The target was the universal stress protein in QAH/OAS sulfhydrylase 3'region-like, from Neoheterodontei.

Target sequence: MATPEEKRIVVIATDGSDHSDYAFDYYLQHVRKENDSVCLVNVPESYDLTLASPATVDSIVKDLKKKLKIIEDKSAKKIQENKLHGKFRTGQGKPGEVICQLAKEEKADLIVIGTRGLGKIRRTFLGSVSDFVVHHADMPVLVCRQETKGKHDDKEKQQKEKQQKKA

Starting minibinder sequence: QFSFEYNFSLSPEERAAQRRRIRAELHRAIAALGGNEAEIDRIMRYLQDRFHAESHIPGKTEPQREFLAFLNELINDVVFALA

Co-folded model of the target and the binder:
Amino acid sequence: MATPEEKRIVVIATDGSDHSDYAFDYYLQHVRKENDSVCLVNVPESYDLTLASPATVDSIVKDLKKKLKIIEDKSAKKIQENKLHGKFRTGQGKPGEVICQLAKEEKADLIVIGTRGLGKIRRTFLGSVSDFVVHHADMPVLVCRQETKGKHDDKEKQQKEKQQKKA
Amino acid sequence: QFSFEYNFSLSPEERAAQRRRIRAELHRAIAALGGNEAEIDRIMRYLQDRFHAESHIPGKTEPQREFLAFLNELINDVVFALA
């Protein structure tokens, strides 16, 4: 029968990347409450289009349409497969601002967001989007850092095991 | 058909309000065109031309840099609406 309705609304930022998938999985495993309603939010990347030709714009629109469809379908699948109550939203603008604004509109109790891994360009544990959201959101923010151990550590671990065997 | 004036001399809060109004006007203009891609493309070209006109001013102030970034944001709004 019906349980007492302590409804919690959780905004989860998603861009289809491994780090956003990690954040979603972390939410499922460690954070989720039975009566949660989720809102998966995607903010597509902005480009410098001030000089873009009509052909370039047409190509970008087609690619954006495909990308948005893929993320929407993936989000719907995640919601359905995990028996969540929820929806998908997208918005245009600076990602941190859009995430904070949509969380406010949804009256979210929590924002869940991943951060980019540090194996490529940056050496910080916060990306610019998660940093903005932490500083500007009106509600608690959970920042999920993806464990780097599975990709880079495997090479380092194998190298160390070789050295130990040799010794 | 879509066009706007921009006042650089307003306070930061007033400039932000001005940008929000212009953005809302843009979204209404796009909606009124009912998916007419040629007319929506003309809006994008207007915004690009506006960017070029403003970008040639040497010694740009902070409000002018702010406006140039805003123009690119509006162009991205048009692209998002077409998608």
């Amino acid at each position: 029968m019906a349980t007492p309705e302590e409804k919690r609304i959780v905004v989860i930022a998603t861009d289809g990347s491994d780090h956003s998938d990690y954040a979603f999985d972390y939410y499922l495993q460690h954070v989720r409450k039975e009566n949660d309603s989720v809102c998966l939010v995607n903010v597509p990347e902005s480009y410098d289009l001030t000089l873009a030709s009509p052909a370039t714009v047409d190509s970008i629109v087609k690619d954006l349409k495909k990308k948005l469809k893929i993320i929407e379908d993936k989000s719907a699948k995640k919601i359905q497969e995990n028996k969540l109550h929820g929806k998908f939203r997208t918005g245009q603008g600076k990602p941190g601002e859009v995430i904070c604004q949509l969380a406010k509109e949804e009256k979210a109790d929590l924002i869940v967001i991943g951060t980019r891994g540090l194996g490529k360009i940056r050496r910080t544990f916060l990306g610019s989007v998660s940093d903005f959201v932490v500083h500007h959101a009106d509600m608690p923010v959970l920042v999920c850092r993806q464990e780097t151990k599975g990709k880079h550590d495997d090479k380092e671990k194998q190298q160390k095991e070789k050295q130990q065997k040799k010794a | 058909q879509f066009s706007f004036e921009y006042n650089f001399s307003l306070s930061p809060e007033e400039r932000a309000a001005q940008r929000r109004r212009i953005r809302a006007e843009l979204h209404r203009a796009i909606a009124a065109l009912g998916g007419n891609e040629a007319e929506i493309d003309r809006i994008m070209r207007y915004l690009q031309d506006r960017f070029h006109a403003e970008s040639h001013i040497p010694g740009k102030t902070e409000p002018q840099r702010e406006f140039l970034a805003f123009l690119n944001e509006l162009i991205n709004d048009v692209v998002f609406a077409l998608a």

All structures and binding effects described here were predicted by computation, and none was measured.

The first variant combined H52Y with A83G and was expected to be a weaker binder than the starting design, which remained the template for further edits. Binder position 52, in helix 2, made no steady target contact as either histidine or tyrosine. The terminal A83 had rested against target L64, whereas glycine only grazed V61, L64, K65 and L68. Binder Q48 also lost its contact with target T50. Removing a methyl group from a largely nonpolar patch may have hurt, though the edits were not separated.

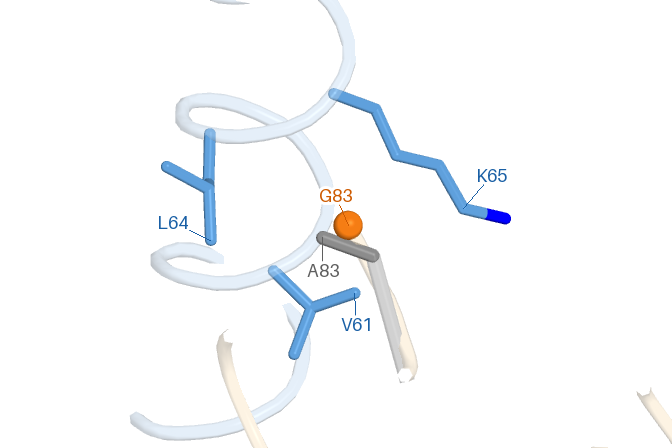
A83G near target V61, L64 and K65, with the old side chain in gray, the new one in orange and target residues in blue. Throughout, dashed lines are the polar contacts of just the one model drawn; the description keeps to bonds found in a majority of the models.

N76Y with V79F, both in helix 3, was strongly disfavored by the calculation. In the template, N76 touched target S46 and hydrogen-bonded to the backbone of Y47, while binder V79 lay against target L49. The variant could not be placed reliably on the target, so its contacts are unknown. Two aromatic rings may have been too bulky so close to this target loop.

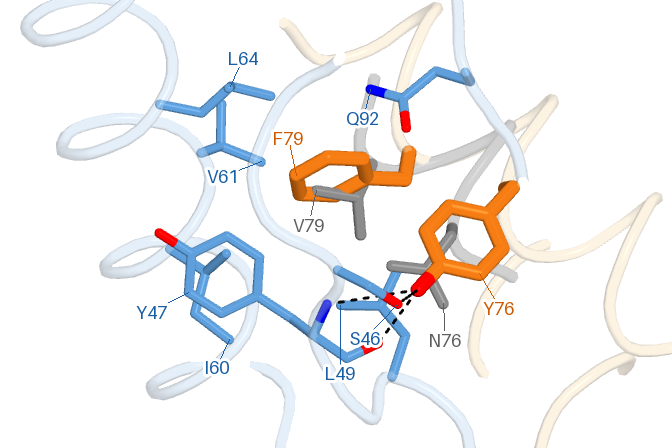
N76Y and V79F, with target residues including S46, Y47, L49 and V61.

A variant carrying R45E and I75E was expected to be a much weaker binder. R45, in helix 2, had leaned on target P54, and I75, in helix 3, had covered target L49 and T50. No dependable bound arrangement emerged with the glutamates. Putting a charge against a leucine is a plausible cost, but the edit at 45 could have contributed too.

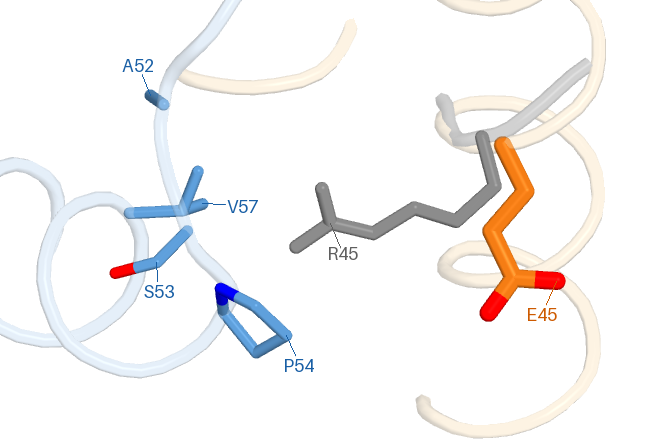
R45E near target A52, S53, P54 and V57, with the variant laid onto the template's pose.

V79A alone left predicted binding about the same and was not carried forward. The valine's contact with target L49 gave way to glancing contacts with L49, V61 and L64, and binder M44 lost touch with target V57. The full bulk of valine was apparently dispensable here.

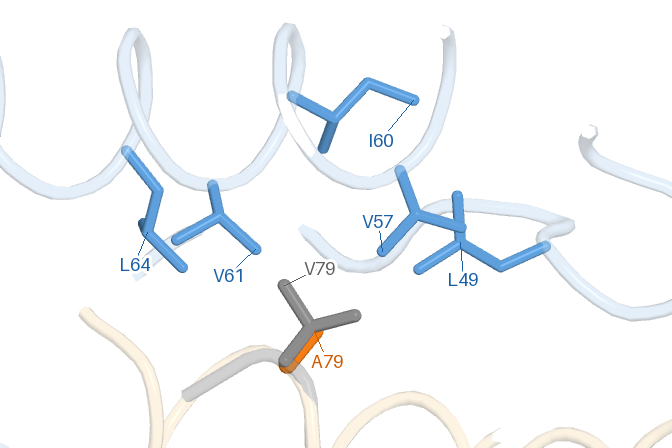
V79A among target L49, V57, I60, V61 and L64.

D41R together with E73D was favored by the calculation, and this variant became the template. D41, in helix 2, had no steady partner, but arginine formed a salt bridge with target D58. In helix 3, shortening E73 to aspartate gave up a salt bridge with target K94. A long, positive side chain suits the neighborhood of D58 better than another acid does, yet one ion pair was traded for another, and neither edit can take sole credit.

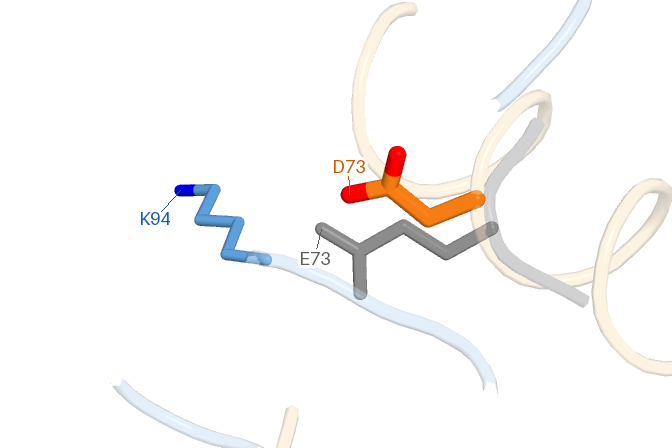
E73D and target K94.

With L82I and A83Y, the design was expected to be a far weaker binder than the new template. Isoleucine kept the leucine's contact with target V61, and tyrosine extended the reach of position 83 from target L64 to K65 and L68 as well. The contacts alone do not explain the drop. A large ring may fit poorly against this target helix, or a beta-branched residue may strain the end of binder helix 3.

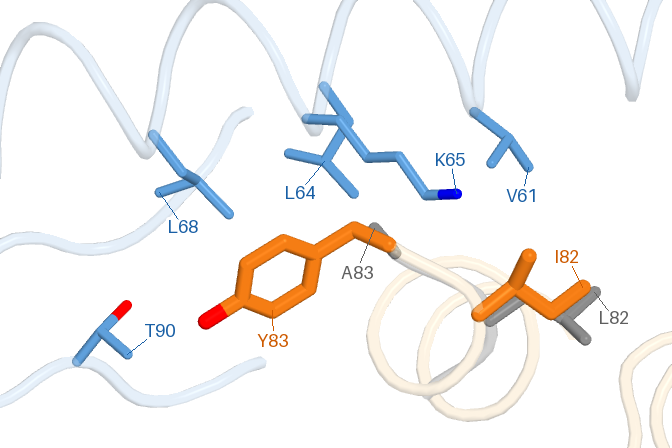
L82I and A83Y, with target V61, L64, K65, L68 and T90.

The single edit A83D was heavily disfavored by the calculation. Aspartate still touched target L64 and also met K65, but formed no salt bridge with that lysine. The likely problem was a carboxylate losing water against a nonpolar surface with little in return. All the replacements at 83 were consistent with a preference for something small and hydrophobic.

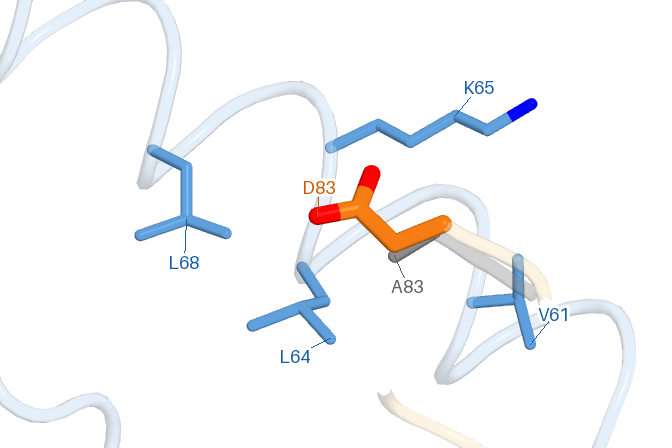
A83D beside target V61, L64, K65 and L68.

Pairing I75N with N76H gave what was expected to be a weaker binder. Asparagine at 75 stayed on target L49 but lost T50. Histidine at 76 preserved the hydrogen bond to the target's Y47 backbone and spread over S46, Y47, L49 and Q92, while binder M44 picked up target L49. These additions did not compensate, perhaps because a polar amide was a poor substitute for isoleucine against a leucine.

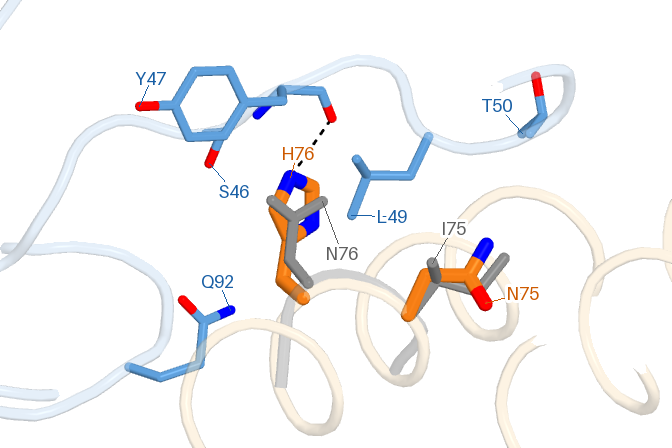
I75N and N76H, with target S46, Y47, L49, T50 and Q92.

N76M plus F80A was disfavored by the calculation by a wide margin. Methionine touched target S46, Y47, L49 and Q92, but could not reproduce the asparagine's hydrogen bond to the Y47 backbone. One turn along helix 3, F80 had spanned target P44, T90, G91 and Q92, of which alanine reached only Q92. A polar anchor and a broad aromatic contact disappeared together, and either loss could have mattered.

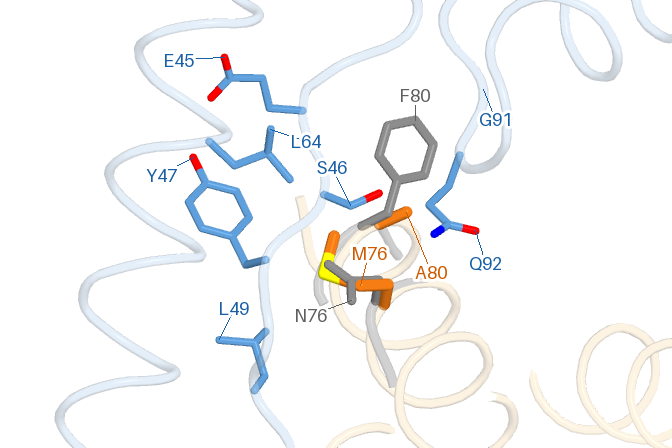
N76M and F80A, with target residues including S46, Y47, L49, G91 and Q92.

The variant with H52R and N72V was expected to be a much weaker binder. In this template, H52 lay against target L51. N72, in helix 3, hydrogen-bonded to the backbone of target Y47 and L49 and touched T50. The model found no trustworthy placement for the variant. Valine's side chain cannot make such hydrogen bonds, which offers a reasonable explanation, although arginine's part is unresolved.

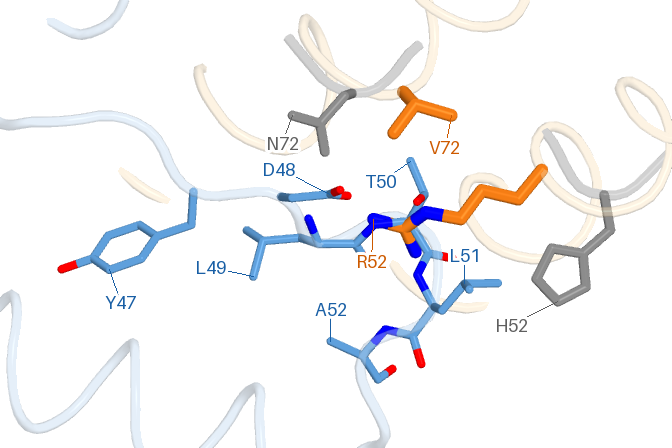
H52R and N72V along target Y47 through A52, with the variant superimposed on the template's pose.

R41F combined with N72H was disfavored by the calculation. Phenylalanine exchanged the salt bridge to target D58 for nonpolar contact with P54 and V57. Histidine kept the hydrogen bond to the target's Y47 backbone and touched D48 and T50, but lost the bond to L49. Its ring probably could not bridge the loop as the asparagine amide did, though the change at 41 clouds that reading.

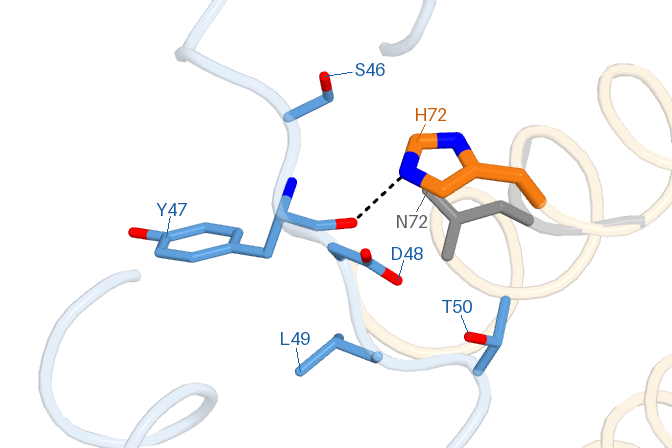
N72H next to target S46, Y47, D48, L49 and T50.

Making F51H and N76I together was expected to give a far weaker binder. In helix 2, histidine sat against target T50 as phenylalanine had. Isoleucine at 76 touched target Y47, L49 and Q92 without bonding to the backbone, and binder N72 gained a contact with target D48. As with methionine, nonpolar contact seemed unable to replace the N76 hydrogen bond, but again a second edit was present.

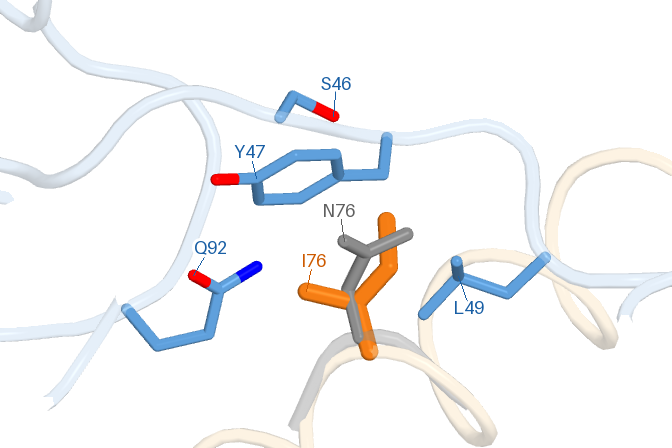
N76I with target S46, Y47, L49 and Q92.

F51S on its own was expected to make a stronger binder, so it joined D41R and E73D in the template. Where phenylalanine had simply rested on target T50, serine hydrogen-bonded to that residue's backbone. The surrounding interface also rearranged. Binder H52 gained a hydrogen bond to the backbone of target A52, and binder S55 and L68 came against target L51 and T50, respectively.

In exchange, binder Q48 lost its bond to the target's L49 backbone, binder I75 left target T50, and binder V79 left target L49. The smaller side chain may have let this part of helix 2 settle closer to the loop, while supplying a hydroxyl for its exposed backbone.

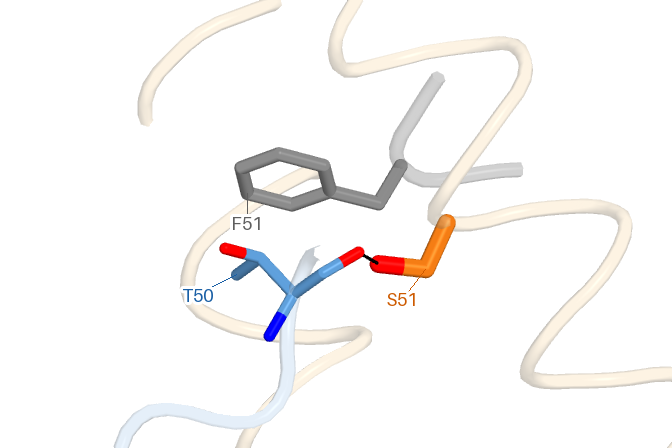
F51S and target T50.

R41A made no appreciable difference to predicted binding, and the template kept its arginine. Alanine lost the salt bridge with target D58 and found no other steady partner, while binder F80 gained contact with target L68. That salt bridge therefore seemed to contribute little, at least with S51 in place, which is a reason for caution in crediting it with the earlier gain.

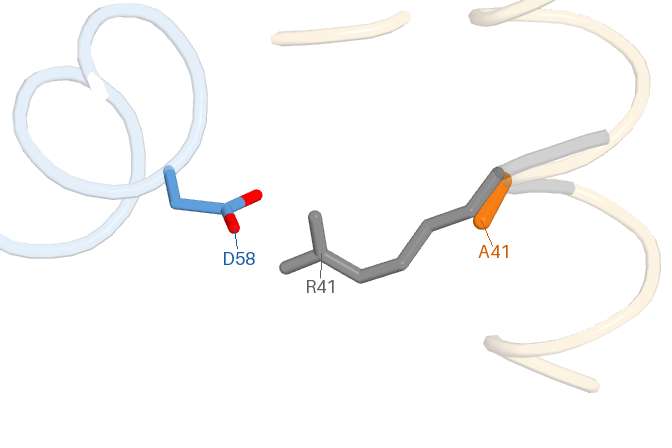
R41A and target D58.

F80A, this time by itself, was disfavored by the calculation. The ring's coverage of target P44, T90, G91 and Q92 again shrank to Q92 alone, and a new salt bridge between binder E37 and target K65 did not make up for it. This variant isolated the value of F80, which probably came from a flat, hydrophobic face wide enough to span the target's loop and neighboring strand.

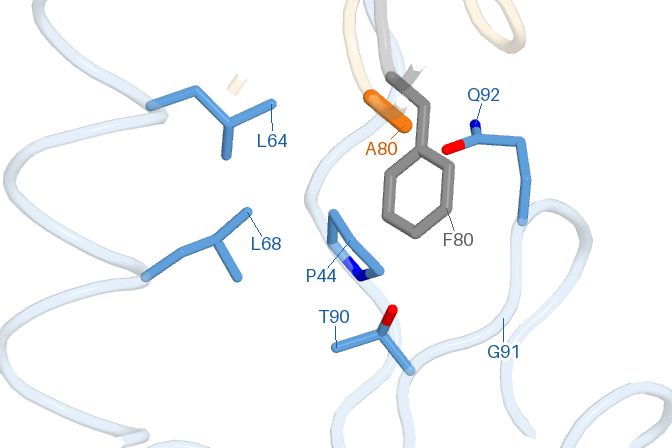
F80A amid target P44, L64, L68, T90, G91 and Q92.

The N72G variant was expected to be a weaker binder. In the template, asparagine hydrogen-bonded to the backbone of target Y47, L49 and T50 and lay against D48 and T50. Glycine only brushed T50. Loss of that network is the simplest explanation and agrees with the valine and histidine variants, although glycine may also have loosened helix 3.

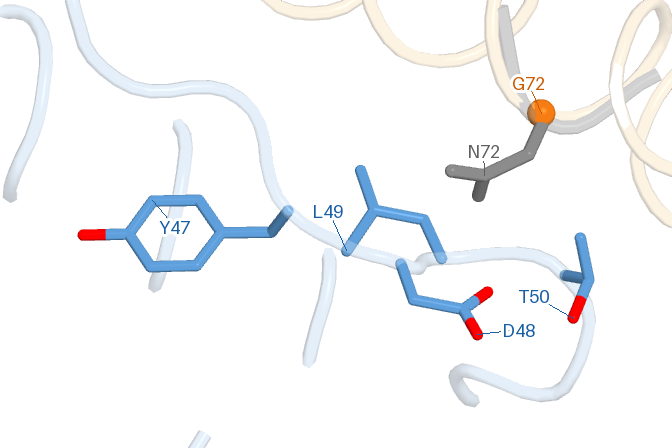
N72G alongside target Y47, D48, L49 and T50.

L82D, near the end of helix 3, was disfavored by the calculation. Aspartate remained against target V61, replacing a hydrophobic pairing with a charge beside a valine. Elsewhere, binder R41 lost its salt bridge with target D58 and binder F80 gained target L68. Similar shifts had accompanied R41A with little effect, so the chemical mismatch at V61 was the likelier cause.

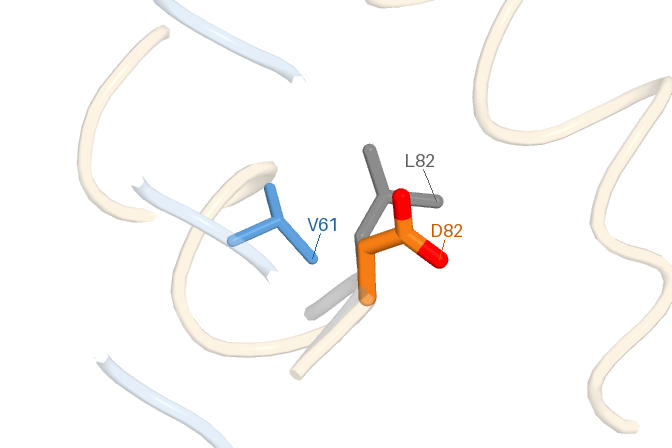
L82D and target V61.

S55A with I75M was expected to be a stronger binder, and both edits were kept. Alanine, in helix 2, touched target L51 as serine had, and methionine retained the isoleucine's contact with target L49. Binder N72 no longer pressed against target D48 and T50 but held its backbone hydrogen bonds. No new partner explains the gain. Alanine suits both a helix and a neighboring leucine, and flexible methionine may have fitted L49 better, but their contributions were not separated.

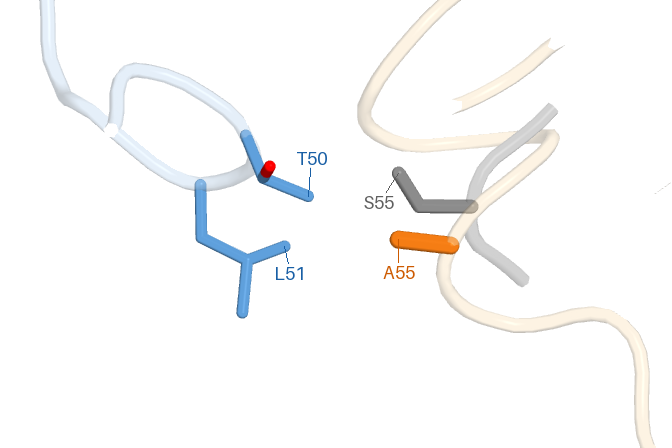
S55A beside target T50 and L51.

That variant was the best overall, carrying D41R, F51S, S55A, E73D and I75M. It was expected to be a far stronger binder than the starting design, and its interface was predicted with confidence.

Final sequence: QFSFEYNFSLSPEERAAQRRRIRAELHRAIAALGGNEAEIRRIMRYLQDRSHAEAHIPGKTEPQREFLAFLNDLMNDVVFALA

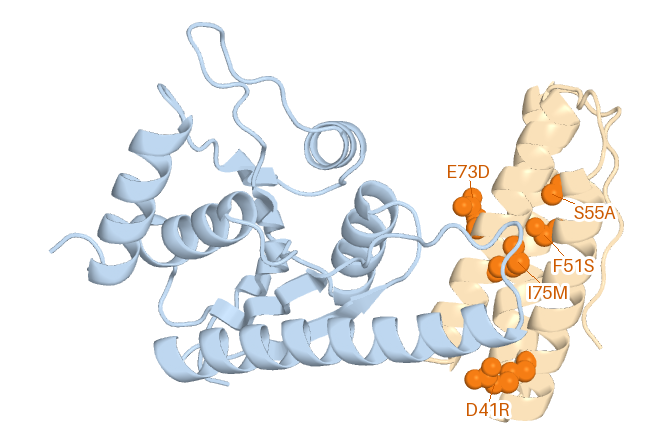
The whole final complex, with the target in pale blue, the binder in pale orange and side chains that differ from the start as orange spheres.

Taken together, the predictions favored a binder that offered hydrogen bonds to the backbone of the target loop from Y47 to A52. In the final design, binder N72 bonded to target Y47, L49 and T50, binder N76 to target Y47, binder S51 to target T50, and binder Q48 and H52 to target A52. Single edits supported asparagine at 72 and serine over phenylalanine at 51. Every variant replacing N76 was disfavored, although each carried another edit.

Around that polar core, the predictions favored nonpolar side chains of suitable size. These were an aromatic ring at binder 80 across target P44 and T90 to Q92, leucine at 82 against target V61, and alanine at 83 against target L64. Alanine at 55 and methionine at 75, facing target L51 and L49, were favored as a pair. Binder positions 41 and 79 were more forgiving, since each accepted alanine with little predicted change.

The calculations argued against acidic residues at binder 82 or 83, removal of the F80 ring, and giving up the backbone bonds of N72 or N76. Paired edits also warned, less conclusively, against polar or charged residues at 75 and large rings at 76, 79 or 83.